# A minibinder for prolyl aminopeptidase

The target, prolyl aminopeptidase from Rhodobacterales: MERIRTLFNLPRWLIFGGSWGATLSLIYAIQHPDRVAGLVLRGVFLMTRAELAWFYGGGAGAFWPDQWARFSEAIPADERYDLITAYKKRLFSANFAEEARFARLWAGWENALATIDHEASFGDSPIEYARAFARLENHYFSYFGFLEADDWILSQKSVIAPIPAVIVQGRYDMICPPVSAWKLAQGWARADLRMIPAAGHALSEPGISAELVRATDGMRGQARELGF

The starting minibinder, 81 residues: MFFIVFVFYDGDNEIYVFLYFSLDDDDNLEVTIRVYSTDDGDFDFDDVIKEVKKFVKDLFDDDDDDTIEIRIKKNKKLILI

Computed backbone of the complex, before any changes:
């Protein structure tokens, strides 16, 4: 019992995160690199202005103009130049009906683009889930994750360079385009970028989930051989 | 829903920690922590819970316990996710 309690000062973790969870995993690894034994990242999101502009500024809307119209045209035309801020006003209005309506529109926009087969994503999320999801994302995206600089994660790659990583990225990820995963992997010798053909963003994409299982099994095998 | 999974290996025992993030009704960050172990013996989760609570607070750079609600669920068997 004494040894077990000492071991649970937990000196090193394997960490698995996707999308904003990938952002949080990277931030933690930058802040505590000696606590991280390895990373498995899906659909890399670096919390940059370019990434937020792609998804909330009309870039992704070029491929999904019907869903973009549903998302953007709920906002008055004179506010559409900054949809994150316009949605913030309504997601945090203290009017539950307004918050619920715009939360479903926010979650619906992401759900529509989450898979390469868009038909599976057209249903509305339950109100309780949508409200929690949308308000959380909008809050952190409004302040760019509270990061010190736009390229902060990329600027800190030397800190995490000793950490082995697997990056699982859908080739047709319309939420977090592969260019972010590409930039993250460049110059990180221990990162293995696995680009998944014919796959989007969601964990549920068959190629994504299959590769995450393979990455997890590989990390487990390495941990057992190395004793960490 | 966003989550992060942490895995620690202690011999043949595998400890899984799932963190789920949301906002509660008062706009406070809510973090739900679920801890699983593959060992069904006398595993003491208290040190794991302490370290995971510290991780959550460090991640969000928040010393005020009132702004983060932490919910912890223990399970002796791994639940497939």
């Amino acid at each position: 019992m004494e040894r077990i309690r000492t071991l649970f000062n937990l000196p090193r973790w394997l960490i698995f995160g996707g999308s904003w969870g990938a952002t949080l995993s990277l931030i933690y690894a930058i802040q505590h690199p000696d606590r991280v034994a390895g990373l498995v990242l899906r659909g890399v999101f670096l919390m940059t202005r370019a990434e937020l502009a792609w998804f909330y500024g009309g870039g992704a809307g070029a491929f999904w103009p019907d869903q973009w119209a549903r998302f953007s045209e709920a906002i008055p035309a004179d506010e559409r130049y900054d949809l994150i801020t316009a949605y913030k006003k309504r997601l945090f209005s203290a009017n539950f009906a307004e918050e619920a309506r715009f939360a479903r529109l926010w979650a619906g926009w992401e759900n529509a683009l989450a898979t390469i087969d868009h038909e599976a994503s057209f249903g509305d999320s339950p109100i309780e889930y949508a409200r929690a999801f949308a308000r959380l994302e909008n809050h952190y995206f409004s302040y760019f994750g509270f990061l010190e600089a736009d390229d902060w994660i990329l600027s800190q790659k030397s800190v995490i360079a000793p950490i082995p990583a697997v990056i699982v990225q859908g080739r047709y990820d319309m939420i977090c385009p592969p260019v972010s995963a590409w930039k993250l992997a460049q110059g990180w010798a221990r990162a293995d970028l696995r680009m998944i053909p014919a796959a989007g963003h969601a964990l549920s994409e068959p190629g994504i989930s299959a590769e995450l299982v393979r990455a997890t099994d590989g990390m487990r095998g390495q941990a057992r051989e190395l004793g960490f | 829903m966003f989550f992060i999974v942490f895995v620690f290996y202690d011999g043949d025992n595998e400890i899984y920690v799932f963190l789920y993030f949301s906002l509660d009704d008062d706009d406070n960050l809510e973090v739900t922590i679920r801890v699983y172990s593959t060992d069904d013996g006398d595993f003491d989760f208290d040190d794991v819970i302490k370290e995971v609570k510290k991780f959550v607070k460090d991640l969000f750079d928040d010393d005020d316990d009132d702004t983060i609600e932490i919910r912890i669920k223990k399970n002796k068997k791994l639940i497939l996710i």

The site includes the target's W13–G17 strand and helical surfaces around its L24, L136 and R220. All structures and changes in binding described here are predictions, not measurements.

Each round makes replacements in the template, the best design so far. Residues belong to the binder unless attributed to the target.

## The first strand, helix and loops

Problem 1. How does F6I/L59I, in the first strand and helix, compare with the start?

Solution. It is a better predicted binder and becomes the template. I6 keeps phenylalanine's contacts with target W13 and I15, while I59 stays against target L24 and trades target I27 for Y28. Branched hydrocarbon side chains seem to suit these largely nonpolar surfaces, though neither replacement is tested alone.

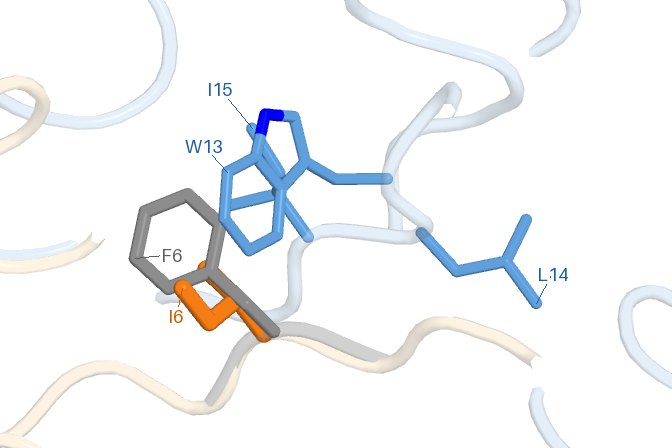
F6I beside target W13, L14 and I15, with the old side chain gray, the new one orange and target residues blue. Only one of the repeated predictions is pictured each time, with dashes for its possible hydrogen bonds; a bond that most other predictions lack is treated as absent in the text.

Problem 2. What does F2M/I6H/D44A/D47E do?

Solution. The calculation disfavors it. M2 retains target W20 and adds target E137, H6 keeps isoleucine's partners, and positions 44 and 47 make no lasting contact. In the helix, F55 loses target I15 and D58 loses target Y28. Polar histidine may suit the hydrophobic strand less well.

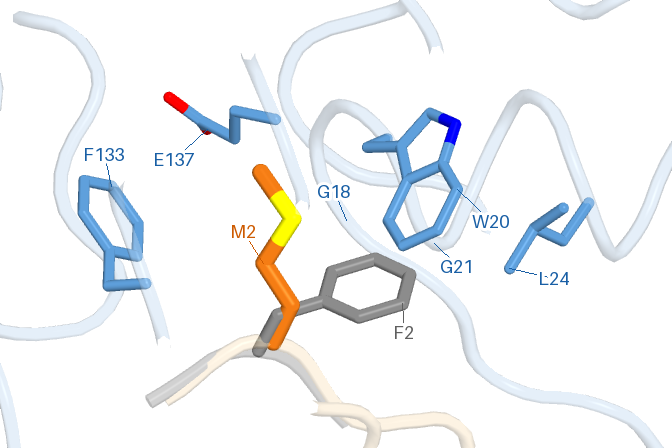
F2M near target W20, L24, F133 and E137.

Problem 3. How does V5E/L23M/F43Y/E51L fare?

Solution. Predicted binding is essentially unchanged, so the template stays. E5 preserves the backbone hydrogen bond to target F16, and M23 extends to target H139. L51 exchanges the salt bridge with target R35 for contact with target L10. Gains and losses may cancel.

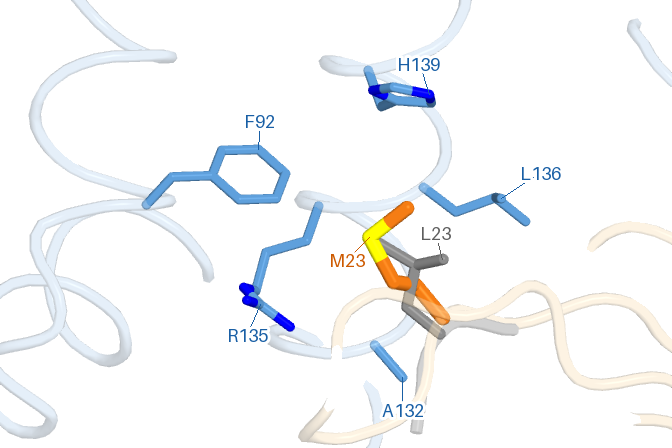
L23M among target F92, R135, L136 and H139.

Problem 4. What follows from D10F/D47I/V48W/I68Q?

Solution. This is a much poorer predicted binder. I47 reaches target F8, but F10 finds no stable partner and W48 only grazes target W13. Y16 loses its hydrogen bond to target R220. The added hydrophobic bulk apparently buys little interface.

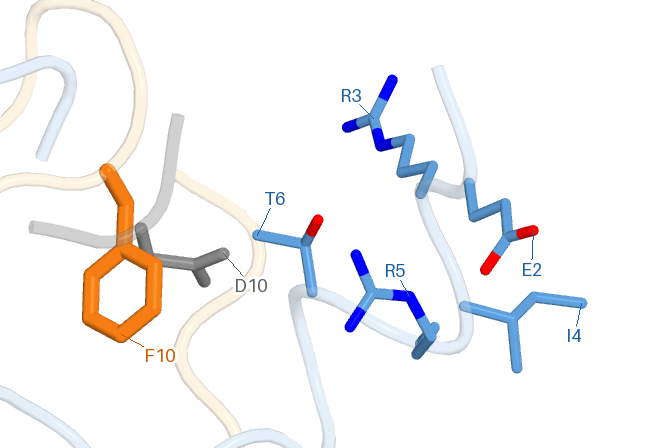
D10F near target E2, R3 and R5.

## Aromatic positions and their surroundings

Problem 5. What is the effect of F3L/F60Y, in the opening loop and helix?

Solution. It is strongly disfavored by the calculation. F3 lay against target L203, whereas L3 only skims the region around target G17. Y60 keeps target L24 and Y140 but hydrogen-bonds to target W20 instead of packing against it. A hydroxyl may be unwelcome in this hydrophobic cluster.

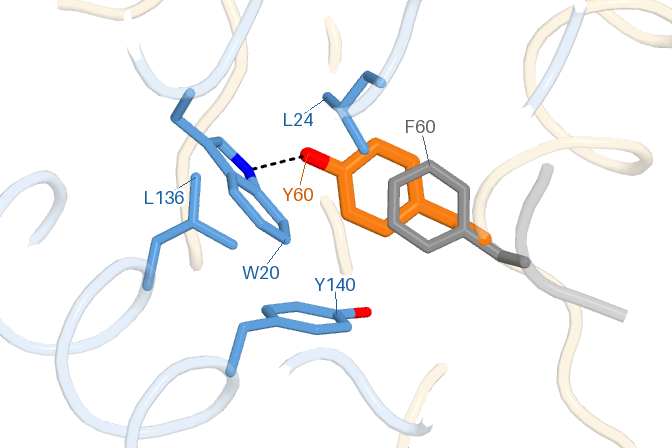
F60Y among target W20, L24, L136 and Y140.

Problem 6. How does F8L/E51N/F60L compare?

Solution. Predicted binding is far poorer. L8 still meets target W13, but neutral N51 loses the salt bridge to target R35. L60 no longer holds target W20, L24 or Y140, suggesting that leucine cannot fill the ring's space.

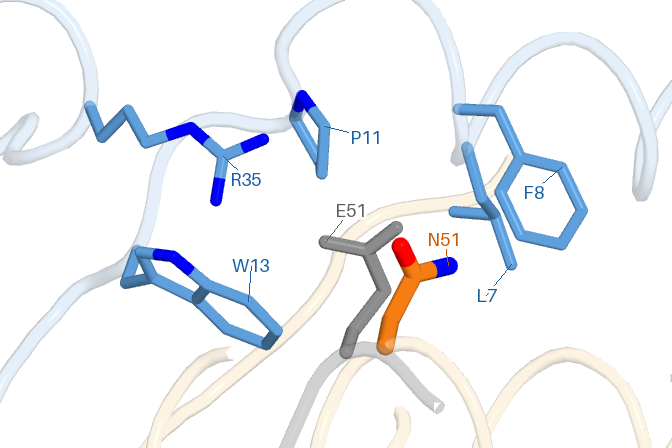
E51N near target F8, W13 and R35.

Problem 7. What does the calculation make of F8R/F21W/F55W?

Solution. It disfavors the set heavily. R8 keeps target W13 and adds target P11, while W21 stays against target L24. W55 retains target Y28 but loses target I15, and I59 leaves target L24. The larger rings may disturb the helix's fit.

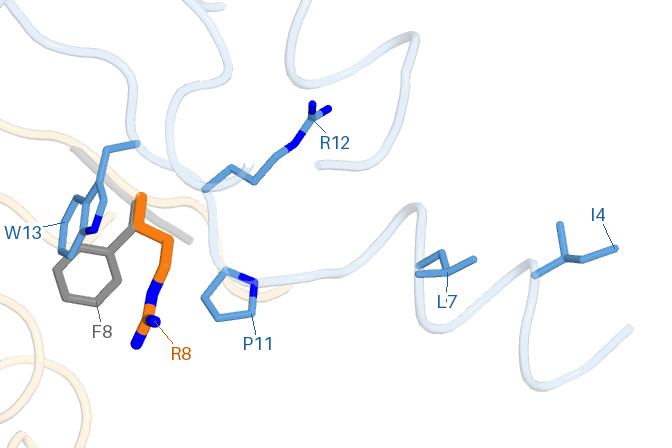
F8R near target P11, R12 and W13.

Problem 8. What happens with F21K/L29Y/D47H/I59K?

Solution. The result is a far poorer predicted binder. It cannot be placed reliably, so its contacts are unknown. Both F21 and I59 lay against target L24, and burying charged lysines there would probably be costly.

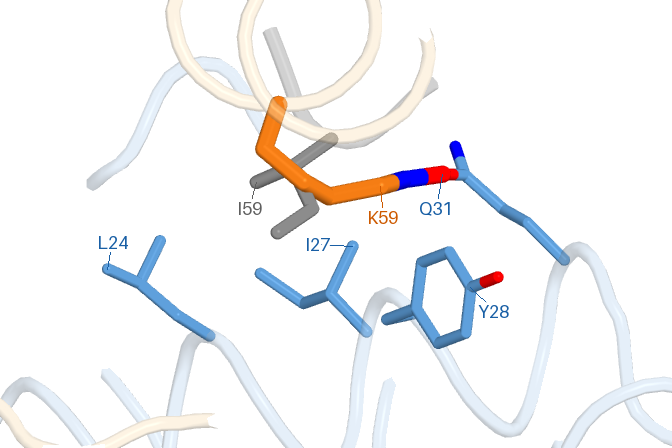
I59K with target L24, I27, Y28 and Q31.

## Loops and strand edges

Problem 9. How does F3S/D12Q/F43K, all in loops, turn out?

Solution. The calculation strongly disfavors it. S3 gives up target L203 and only brushes target G17, G18 and G21. Positions 12 and 43 lack lasting contacts before and after, so the interface offers little explanation for so large a drop.

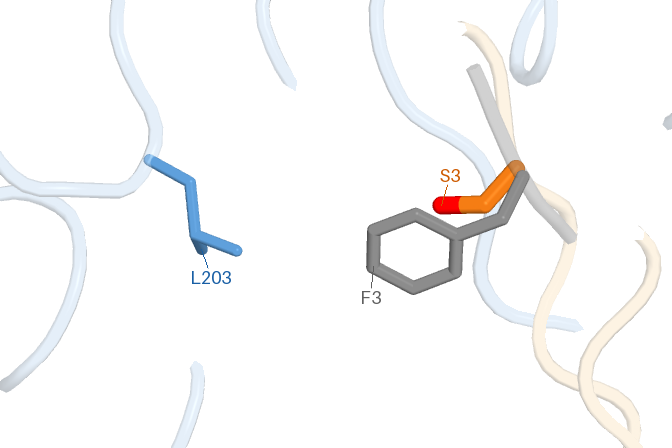
F3S with target L203.

Problem 10. What does D10G/F43L change?

Solution. It makes a poorer predicted binder. G10 exchanges faint contacts with target E2 and R5 for one with target L7, L43 grazes target I4, and I6 loses target I15. Glycine's flexibility might loosen the first strand.

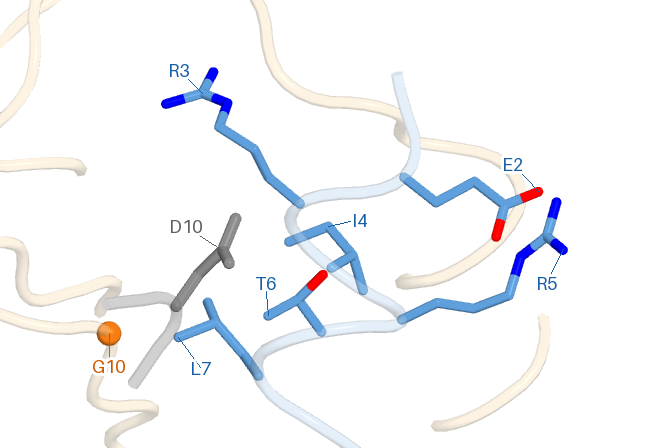
D10G near target E2, R5 and L7.

Problem 11. How does V7L/L23M/D58V/D61H fare?

Solution. The calculation favors it, and it becomes the template. L7 keeps its backbone hydrogen bond to target L14, while its side chain moves from target F16 to L14 and R220. M23 retains target F92, R135 and L136, adding target H139 and a backbone hydrogen bond to target A132.

V58 gives up a hydrogen bond to target H32 but nestles against target Y28, Q31 and H32, and H61 brushes target Q31. Broader packing plausibly helps, although L23M also appears in the neutral round 3.

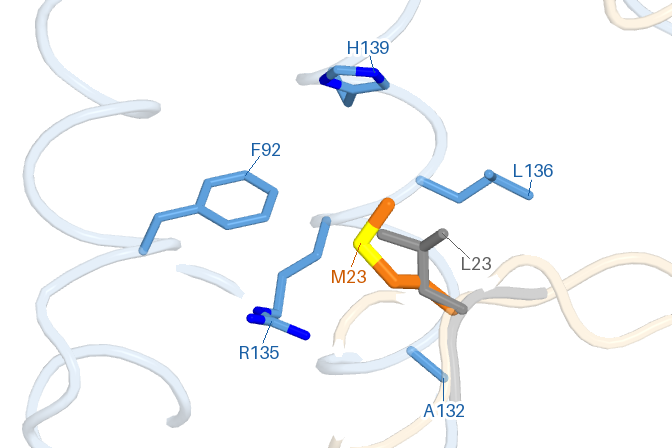
L23M beside target F92, A132, R135, L136 and H139.

Problem 12. What comes of I4V/F8L/G11I?

Solution. It is a poorer predicted binder. The pose moves: shorter V4 loses target L24, L8 leaves target W13 for L14, and I11 engages target R224. That new contact may not repay the lost strand packing.

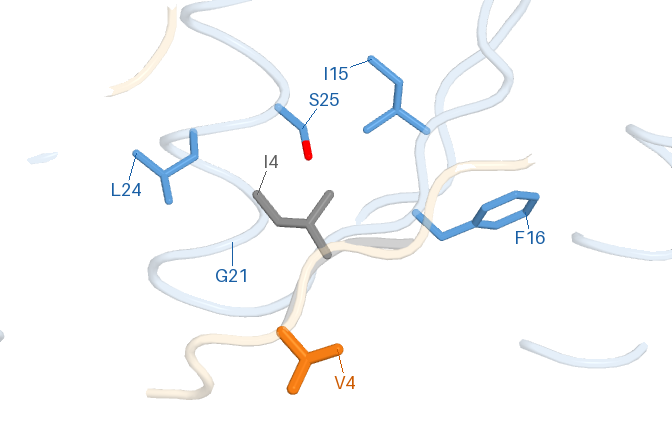
I4V near target F16, G21 and L24.

Problem 13. What does F3A/Y16W/D62L do?

Solution. This is a better predicted binder and the new template. W16 exchanges tyrosine's hydrogen bond to target R220 for packing against target T216 and R220, plausibly because a broad ring suits arginine's long side chain. L62 grazes target Y140, and H61 gains target F146. A3 relinquishes target L203, so that loss alone seems not to explain rounds 5 and 9.

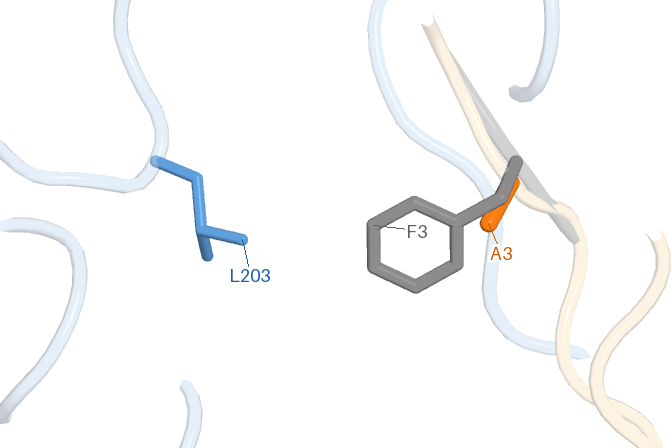
F3A with target L203.

## The helix, charged positions and N-terminus

Problem 14. How does G11I/E51N/F60L compare?

Solution. It is heavily disfavored by the calculation. The binder shifts, and I11 meets target F228. N51 loses target R35, L60 keeps only target Y140, and F2 leaves target W20, G21 and L24. E51N/F60L also appears in round 6, which implicates the pair without separating its members.

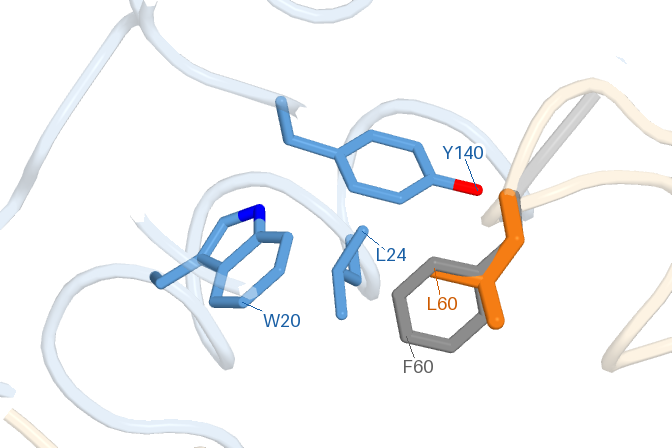
F60L near target W20, L24 and Y140.

Problem 15. What is the effect of V5E/E14D, in the first and second strands?

Solution. Predicted binding is much poorer. E5 loses the backbone hydrogen bond to target F16, while D14 keeps the salt bridge to target R220 and adds target R224. Weaker strand pairing may contribute, but V5E preserves that bond in round 3.

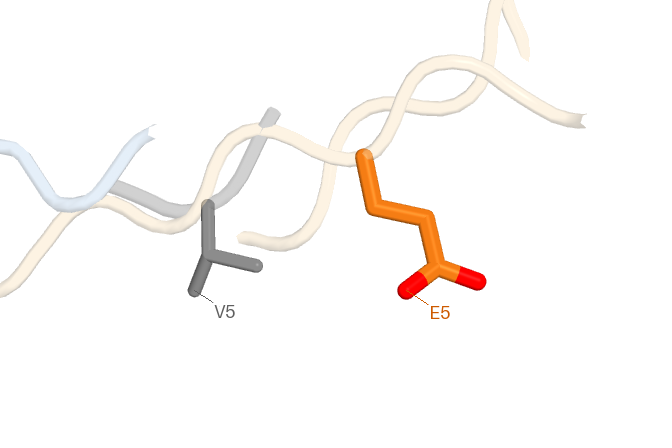
V5E, with the old binder laid onto the new pose and no target residue close enough to draw.

Problem 16. How does E14D/D63K fare?

Solution. The calculation disfavors it sharply. D14 again pairs with target R220 and R224, and position 63 still has no lasting partner. The contacts do not explain the drop. E14D is the shared suspect, perhaps because aspartate fits strands poorly.

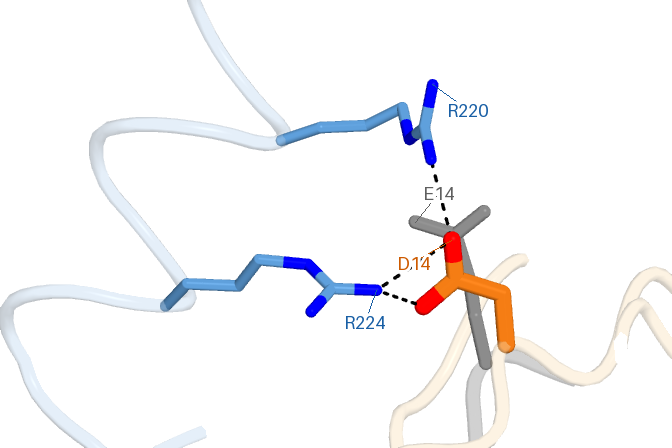
E14D beside target R220 and R224.

Problem 17. What follows from M1R/G11I?

Solution. This is a much poorer predicted binder. M1 packed against target Y129 and made a backbone hydrogen bond to it; R1 loses both and merely grazes target S125. I11 hardly reaches target F228. Losing the terminal anchor may matter, though every set containing G11I is disfavored.

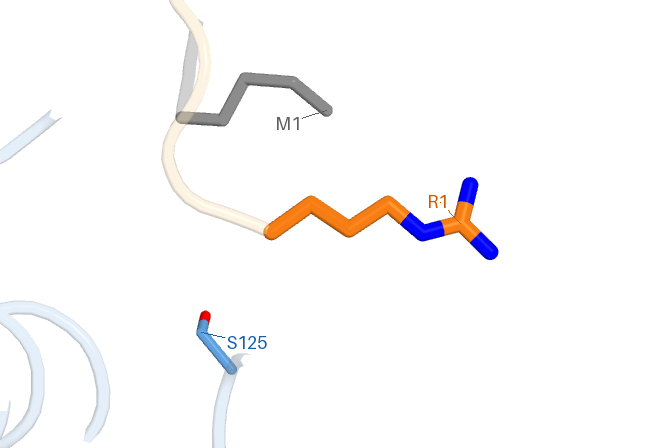
M1R near target S125, with the old binder laid onto the new pose.

## The whole interface

The best design comes from round 13 and carries F3A/F6I/V7L/Y16W/L23M/D58V/L59I/D61H/D62L. It is a far better predicted binder than the start, with a confidently modelled interface.

Final sequence: MFAIVILFYDGDNEIWVFLYFSMDDDDNLEVTIRVYSTDDGDFDFDDVIKEVKKFVKVIFHLDDDDTIEIRIKKNKKLILI

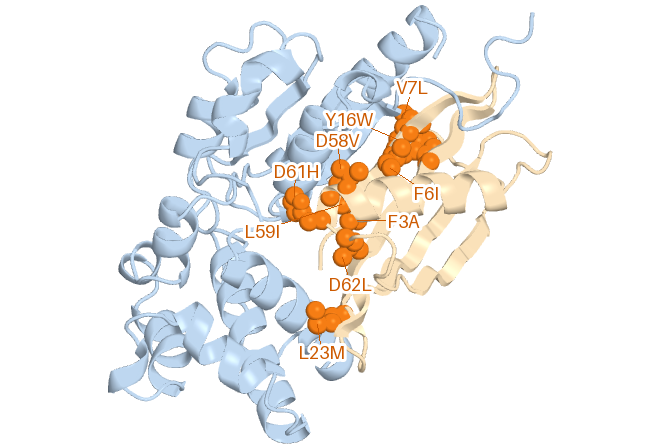
The final complex, with the target pale blue, the binder pale orange and side chains differing from the start as orange spheres.

The predictions favor a hydrophobic first strand, with V5 and L7 pairing with the target's backbone at F16 and L14, and I6 and F8 covering target W13. F2, I4, I59 and F60 supply nonpolar packing around target L24, with the rings also meeting target W20. F55 and V58 cover target Y28.

Elsewhere they favor methionine at 1 against target Y129, methionine at 23 beside target L136, and a broad aromatic at 16 against target R220. Acidic E14, D25, D27 and E51 complement target R220, R131, R135 and R35, respectively.

Since replacements always come in groups, the cautions are inferences. The predictions argue against lysines facing target L24, leucine or tyrosine at 60, isoleucine at 11, aspartate at 14, arginine at 1, and hydrophobic bulk that finds no partner.